Reading a nanobody interface on YdeB

A glutamine, set in a strand just after a methionine, offered a polar side chain amid the largely hydrophobic residues of this site. It belonged to YdeB, a putative transcription factor from Clostridium saccharobutylicum, and the binder was a nanobody. All structures and binding outcomes here came from computation, and none was measured.

Target sequence: MFSIGDKVVYPMQGIGIVEKIEDKVFSGKNKEYIIIKIFSNNLEIMIPSDKISNSNLRMISDNSTLDDILSSLNNMNNNSESLSSKERYQYNANKFKSGSLKDSAEVVYDLMLMNKEKALNTSEKQLYNIAHKFLVDEVSLIKDITESEATNFLHLDLN

Starting nanobody: DVQLVESGGGLVQAGGSLRLSCAASGFTISNYNMYWGRQAPGKGREWVSGILQEPDVTAYASSVKGRFTISRDNAKNTLYLQMNNLKPEDTALYYCVKLRSLVIASNDADDYNAYWGQGTQVTVSS

The two are predicted to dock like this:
Amino acid sequence: MFSIGDKVVYPMQGIGIVEKIEDKVFSGKNKEYIIIKIFSNNLEIMIPSDKISNSNLRMISDNSTLDDILSSLNNMNNNSESLSSKERYQYNANKFKSGSLKDSAEVVYDLMLMNKEKALNTSEKQLYNIAHKFLVDEVSLIKDITESEATNFLHLDLN
Amino acid sequence: DVQLVESGGGLVQAGGSLRLSCAASGFTISNYNMYWGRQAPGKGREWVSGILQEPDVTAYASSVKGRFTISRDNAKNTLYLQMNNLKPEDTALYYCVKLRSLVIASNDADDYNAYWGQGTQVTVSS
Repeated sequence: MFSIGDKVVYPMQGIGIVEKIEDKVFSGKNKEYIIIKIFSNNLEIMIPSDKISNSNLRMISDNSTLDDILSSLNNMNNNSESLSSKERYQYNANKFKSGSLKDSAEVVYDLMLMNKEKALNTSEKQLYNIAHKFLVDEVSLIKDITESEATNFLHLDLN
Repeated sequence: DVQLVESGGGLVQAGGSLRLSCAASGFTISNYNMYWGRQAPGKGREWVSGILQEPDVTAYASSVKGRFTISRDNAKNTLYLQMNNLKPEDTALYYCVKLRSLVIASNDADDYNAYWGQGTQVTVSS
């Protein structure tokens, strides 16, 4: 389903591009691999083609999907408010694992709200930083704007 | 108690090969993201190659792609790094890392989220 040149999101690892689709020989067997270059760190991730569905690898979203997601944040019920700090962290960390744009946006939003009530601890800040970075990167690509412009557009900073 | 013990380093001529091992105890290796890092004398730590919890999904720094292969043997609870076509710039202390972090390819797992081995020295002569 993916082609060379497709801009993709690998859950938890970042935004990248399908660089190659190639066969590798494994003990006399040919196995097709998709090679993704992650923009932020230039790492190459190699995924067996038959394992793609387990990875939640996806194309970057379109504008209408992004706009719908961001509009829904204003109406989001914060189901995590009743959780202890440790439980709320785990809830958001598990949610981030899905790799969906909606879940990532909701995680960033929830962590921002948590920070307004009480400064985030080290683990929470780390989760916020990576989730926010990936969200900014995807928005930047969707809207063809700079990272700074995407950050300002989202208005999900901890300050 | 979590322990990571690297072995297989040594002196090798350029173009040669080495296979590093990281024997893990105190945890099941397949349940965690893990990576090999290296540190050359007088330089910062460099991320080299990682393996995700998901089988057969691996990642490589551009400097080693095509030359290095990461793998694990779950029965032996051991992580491997096969290093081929070695170059003098590959000279470094190599160490394996158990991550608690969701991200395999972060700039560096800080001590809060990671356990580190002591490392094995690889020296590549020209």

Numbering ran sequentially along each chain, without an antibody scheme. Initially, the binder's CDR2 and adjoining framework lay along the target's Glu44 to Pro48, while CDR3 reached the glutamine, Gln13, and nearby helices. Each mutant was built on and compared with the best design so far, and swaps were carried forward only where stated.

Mutant 1. Modeling suggested that, upon E54L, the binder lost much of its affinity. Glu54, in CDR2, had only grazed the target's Asn54, and the mutant could not be placed reliably. So faint a contact did not explain the loss.

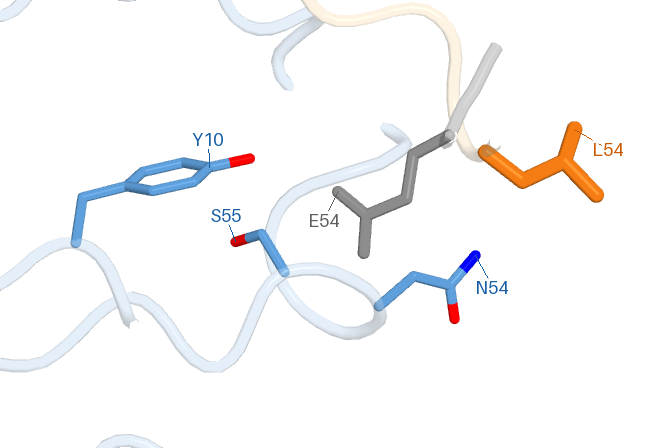
E54L on the earlier pose near the target's Tyr10, Asn54 and Ser55, with the old side chain gray, the new one orange and target residues blue. Throughout, dashed lines are the polar contacts of just the one model drawn; some don't hold up in repeat predictions, and the text doesn't count them.

Mutant 2. For predicted binding, V57P was very harmful. Val57, in CDR2, had rested against the target's Ile47, and the proline mutant found no dependable pose. Proline restricts the backbone, which may have disturbed the neighboring Thr58's backbone hydrogen bond to the target's Met46.

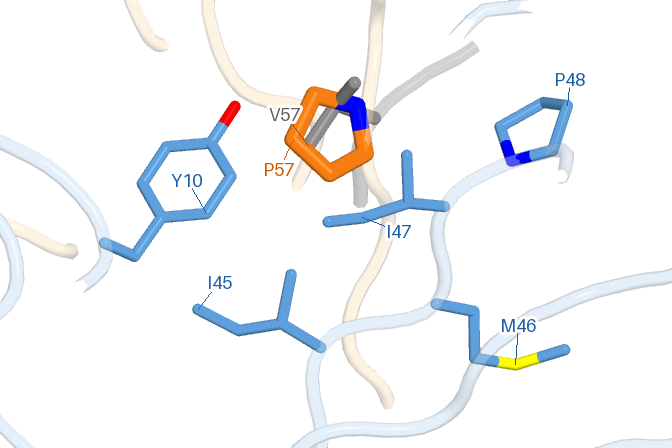
V57P beside the target's Ile45, Met46, Ile47 and Pro48.

Mutant 3. In the L102F variant, the modeled interaction was greatly weakened. Leu102, in CDR3, had nestled among the target's Met12, Ala93, Phe96 and Lys97, its backbone hydrogen-bonded to Gln13. The mutant's placement was uncertain; a rigid aromatic ring may have fitted this hollow poorly.

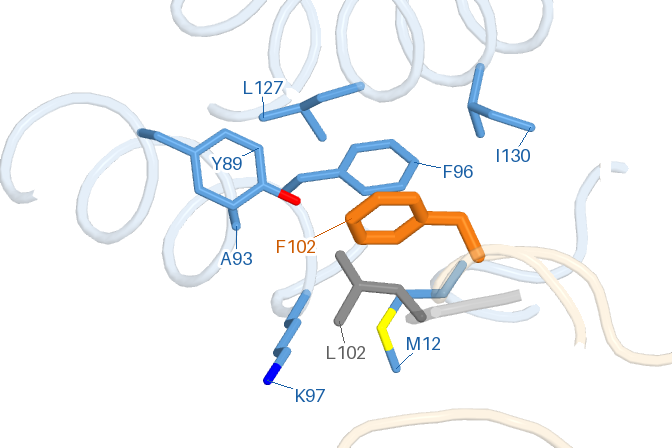
L102F among the target's Met12, Ala93, Phe96 and Lys97.

Mutant 4. Modeling suggested that L102I cost the binder affinity, though less than phenylalanine had. Again no reliable pose emerged. Isoleucine matches leucine in size but branches closer to the backbone, so the hollow by the target's Met12 apparently selected for shape as well as hydrophobicity.

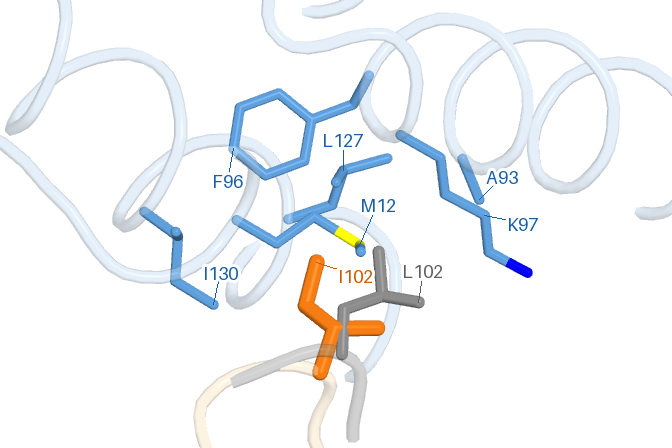
L102I among the target's Met12, Phe96, Leu127 and Ile130.

Mutant 5. Together, V57I and A105N were very harmful to predicted binding. Val57 had touched the target's Ile47, and Ala105, in CDR3, its Leu43; the mutant could not be positioned with confidence. Both swaps added bulk at hydrophobic contacts, but neither could be blamed individually.

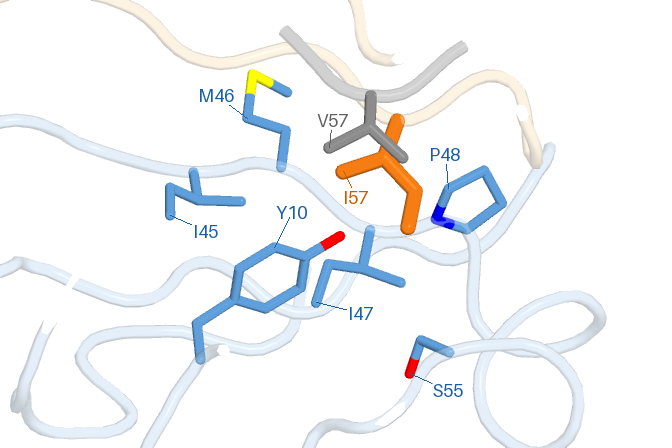
V57I near the target's Tyr10, Ile45 and Ile47.

Mutant 6. In the L52K variant, the computed interaction was much weaker. Leu52, in CDR2, had leaned on the target's Tyr10, and the lysine mutant lacked a trustworthy pose. A flexible, charged side chain was probably a poor substitute for leucine against that ring.

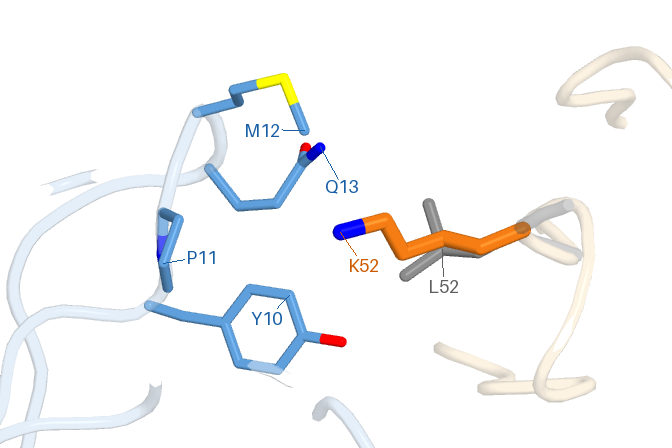
L52K on the earlier pose, near the target's Tyr10, Met12 and Gln13.

Mutant 7. Upon D56N, modeling suggested, the binder's affinity fell sharply. Asp56, in CDR2, had formed a salt bridge with the target's Lys31 and touched Pro48. The mutant's pose was unresolved, but since asparagine keeps roughly the same shape, the missing charge was the likely cause.

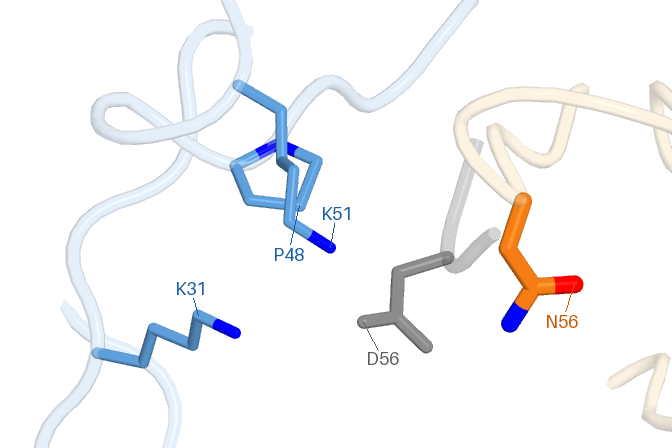
D56N on the earlier pose, near the target's Lys31, Pro48 and Lys51.

Mutant 8. For expected binding, I104E was highly damaging. Ile104, in CDR3, had lain against the target's Gln13 and hydrogen-bonded to it through the backbone. No convincing pose remained, perhaps because glutamate brought a charge where a sizeable hydrocarbon side chain had fitted.

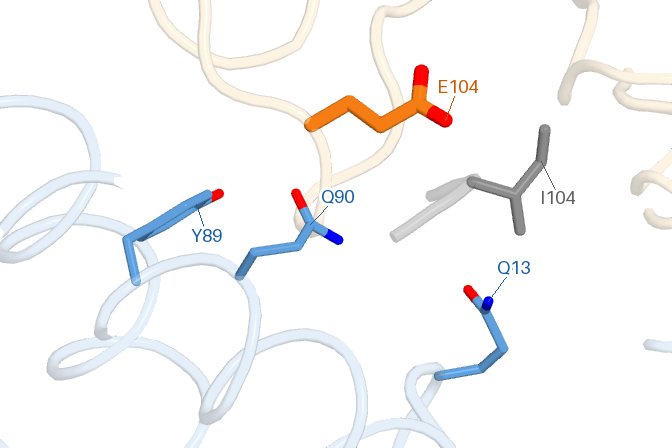
I104E on the earlier pose, near the target's Gln13, Tyr89 and Gln90.

Mutant 9. In the V103I variant, the predicted interaction was severely weakened. Val103, in CDR3, had met the target's Ile130, and the mutant had no well-defined placement. The extra carbon may have crowded that helix, though the contacts could not establish this.

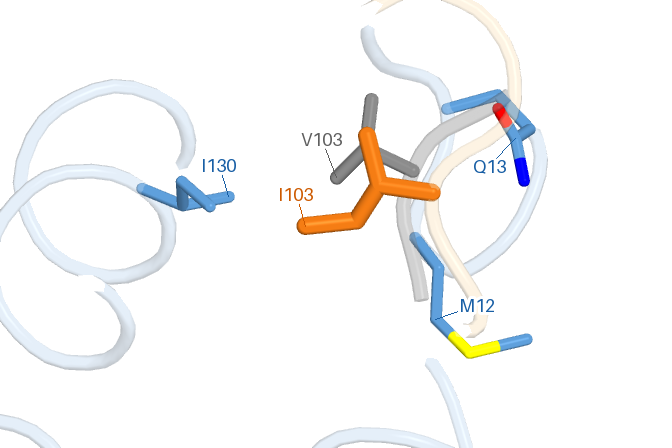
V103I near the target's Met12, Gln13 and Ile130.

Mutant 10. Modeling suggested that, upon P55E and Y112D, the binder gained affinity. In CDR2, Pro55 had only brushed the target's Lys51, whereas Glu55 formed a salt bridge with it. In CDR3, Tyr112 had skimmed the target's Ser123, and Asp112 made no lasting contact. The binder's Lys65 lost its salt bridge to the target's Glu19. The new charge pair was a plausible contributor, but neither swap was tested alone. Both were carried forward in the new best design so far.

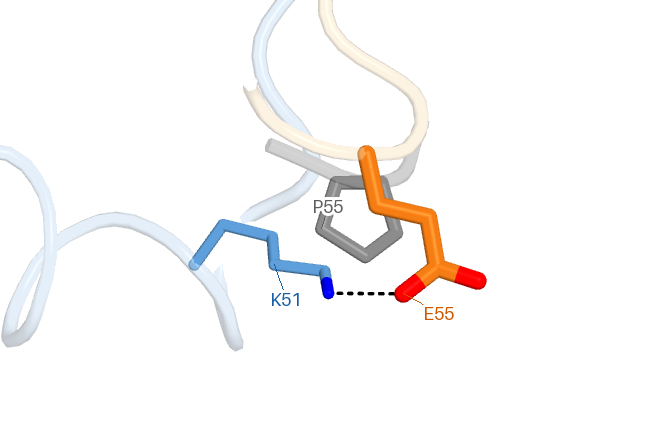
P55E beside the target's Lys51.

Mutant 11. For predicted binding, I104V was very harmful. Valine kept contact with the target's Gln13 and touched Ile130 and Phe134, but the backbone hydrogen bond to Gln13 disappeared, as did Asp56's contact with the target's Pro48. The shorter side chain may have made the loop settle differently, so touching more residues did not mean a better fit.

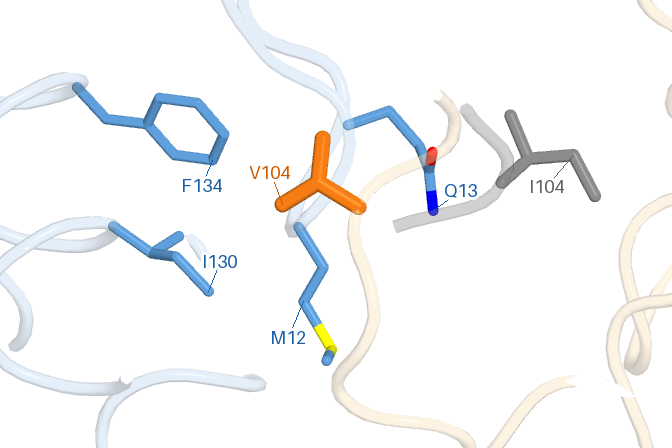
I104V, with the old binder laid onto the new pose, near the target's Gln13, Ile130 and Phe134.

Mutant 12. In the T58M variant, the modeled interaction was essentially preserved. This CDR2 position kept its backbone hydrogen bond with the target's Met46, and methionine also reached the target's Phe26 and Tyr33. The backbone pairing seemed to matter more than the side chain, and threonine stayed.

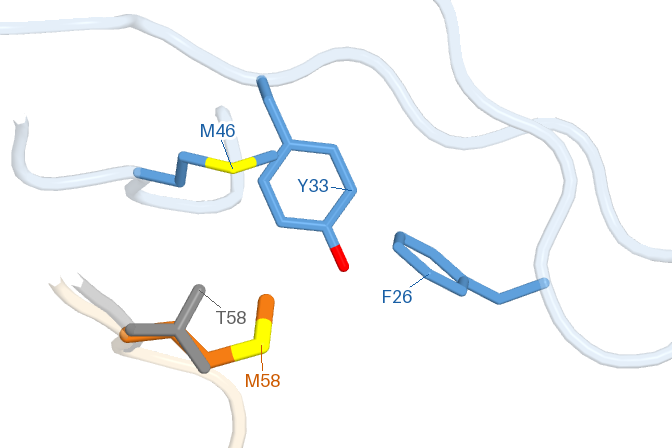
T58M near the target's Phe26, Tyr33 and Met46.

Mutant 13. Modeling suggested that E54F lowered the binder's affinity. Glu54 had by now been lightly touching the target's Tyr10, while phenylalanine found no steady partner. The binder's Glu55 gained a hydrogen bond to Tyr10 and Lys65 regained its bridge to Glu19, but Asp56 left the target's Pro48. Taken with E54L, this hinted that the position preferred a polar residue.

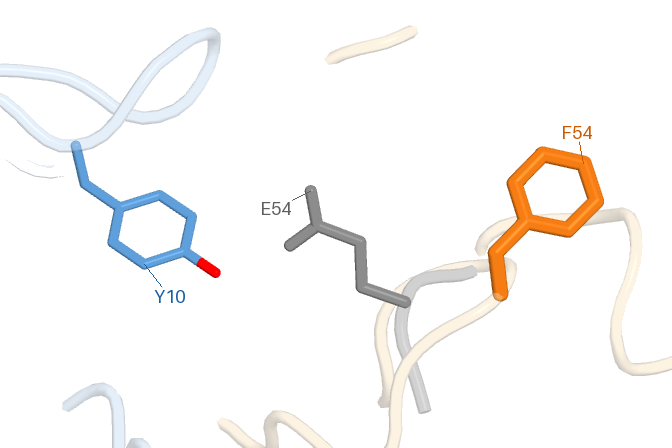
E54F beside the target's Tyr10.

Mutant 14. For computed binding, L52G with N113G was strongly detrimental. Leu52 had been resting on the target's Tyr10 and Gln13, while Asn113, in CDR3, had no persistent contact. The mutant could not be reliably placed. Losing leucine was the more obvious suspect, although either glycine might have loosened its loop.

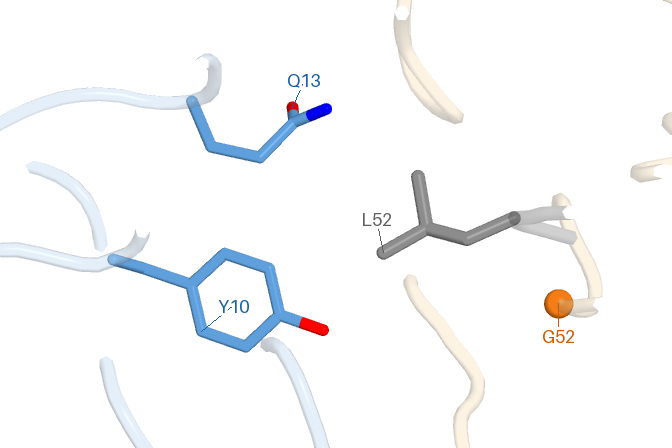
L52G near the target's Tyr10 and Gln13.

Mutant 15. In the N33D variant, the predicted interaction was strengthened. Asn33, in CDR1, had scarcely reached the target's Gln13, whereas aspartate hydrogen-bonded to it, probably because a carboxylate is a strong acceptor for an amide. The binder's Tyr35 also gained a hydrogen bond to Gln13 and contact with Leu43, and its Trp47 met the target's Asn41. In exchange, Leu102 lost its backbone bond to Gln13, and Asp56 and Lys65 stopped pressing against the target's Pro48 and Glu44, respectively. The swap was carried forward in the best design so far.

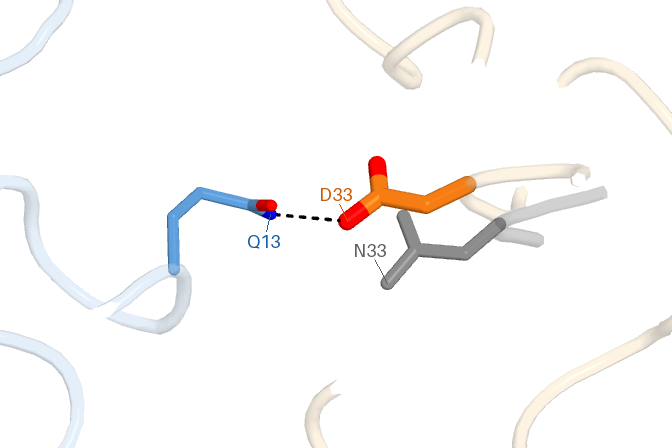
N33D beside the target's Gln13.

Mutant 16. Upon A105V, the binder was modeled to lose affinity. Ala105 had hydrogen-bonded through its backbone to the target's Asn41, but valine merely grazed Ser40. The binder's Asn107 also lost a hydrogen bond to the Ser40 backbone, although Asp56 returned to the target's Pro48. The branched side chain perhaps pushed CDR3 off this target loop.

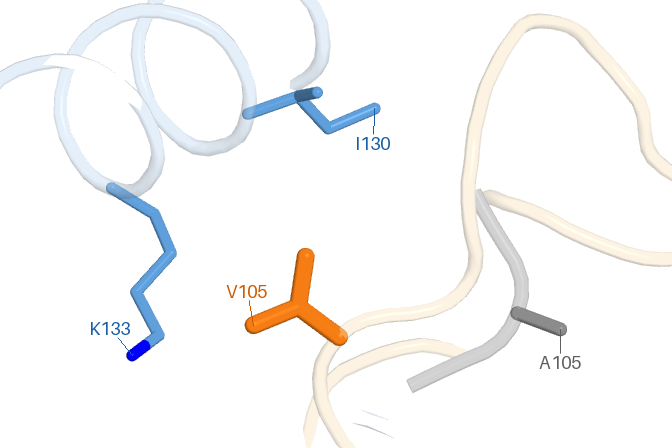
A105V, with the old binder laid onto the new pose, near the target's Ile130 and Lys133.

The overall best was mutant 15, carrying N33D, P55E and Y112D. Its predicted binding was far better than the starting design's, with moderate confidence in the interface.

Final nanobody: DVQLVESGGGLVQAGGSLRLSCAASGFTISNYDMYWGRQAPGKGREWVSGILQEEDVTAYASSVKGRFTISRDNAKNTLYLQMNNLKPEDTALYYCVKLRSLVIASNDADDDNAYWGQGTQVTVSS

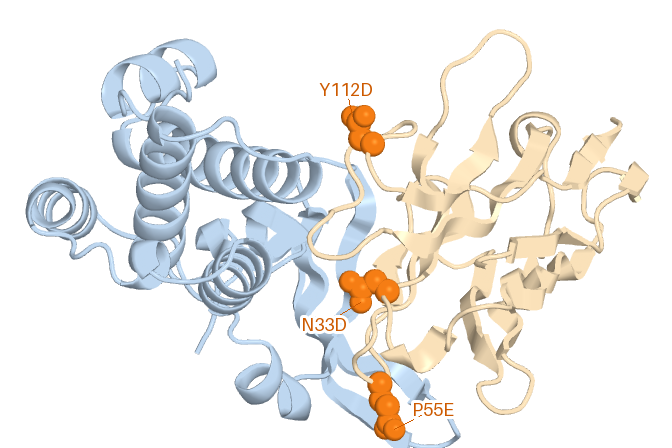
The final complex, with the target pale blue, the binder pale orange and side chains differing from the start as orange spheres.

The predictions favored hydrogen-bonding partners for the target's Gln13, supplied by Asp33 and Tyr35, and for its Tyr10, supplied by Glu54. They favored precisely shaped aliphatic side chains: Leu52 against the target's Tyr10 and Gln13, Leu102 against Met12, Tyr89 and Leu127, and Ile104 against Met12, Gln13, Ile130 and Phe134.

Backbone bonds tied the binder's Thr58 and Tyr60 to the target's Met46 and Glu44, and its small Ala105 and Asn107 to the loop at Ser40 and Asn41. Binder Tyr35, Trp47 and Ala59 covered the target's Leu43. Salt bridges joined binder Asp56 to Lys31 and binder Lys65 to Glu44; Glu55's bridge to the target's Lys51 was not among the final contacts.

On the binder, the predictions argued against charge at 52 or 104, neutralizing 56, hydrophobic residues at 54, proline at 57, and even modest reshaping of CDR3 from 102 to 105.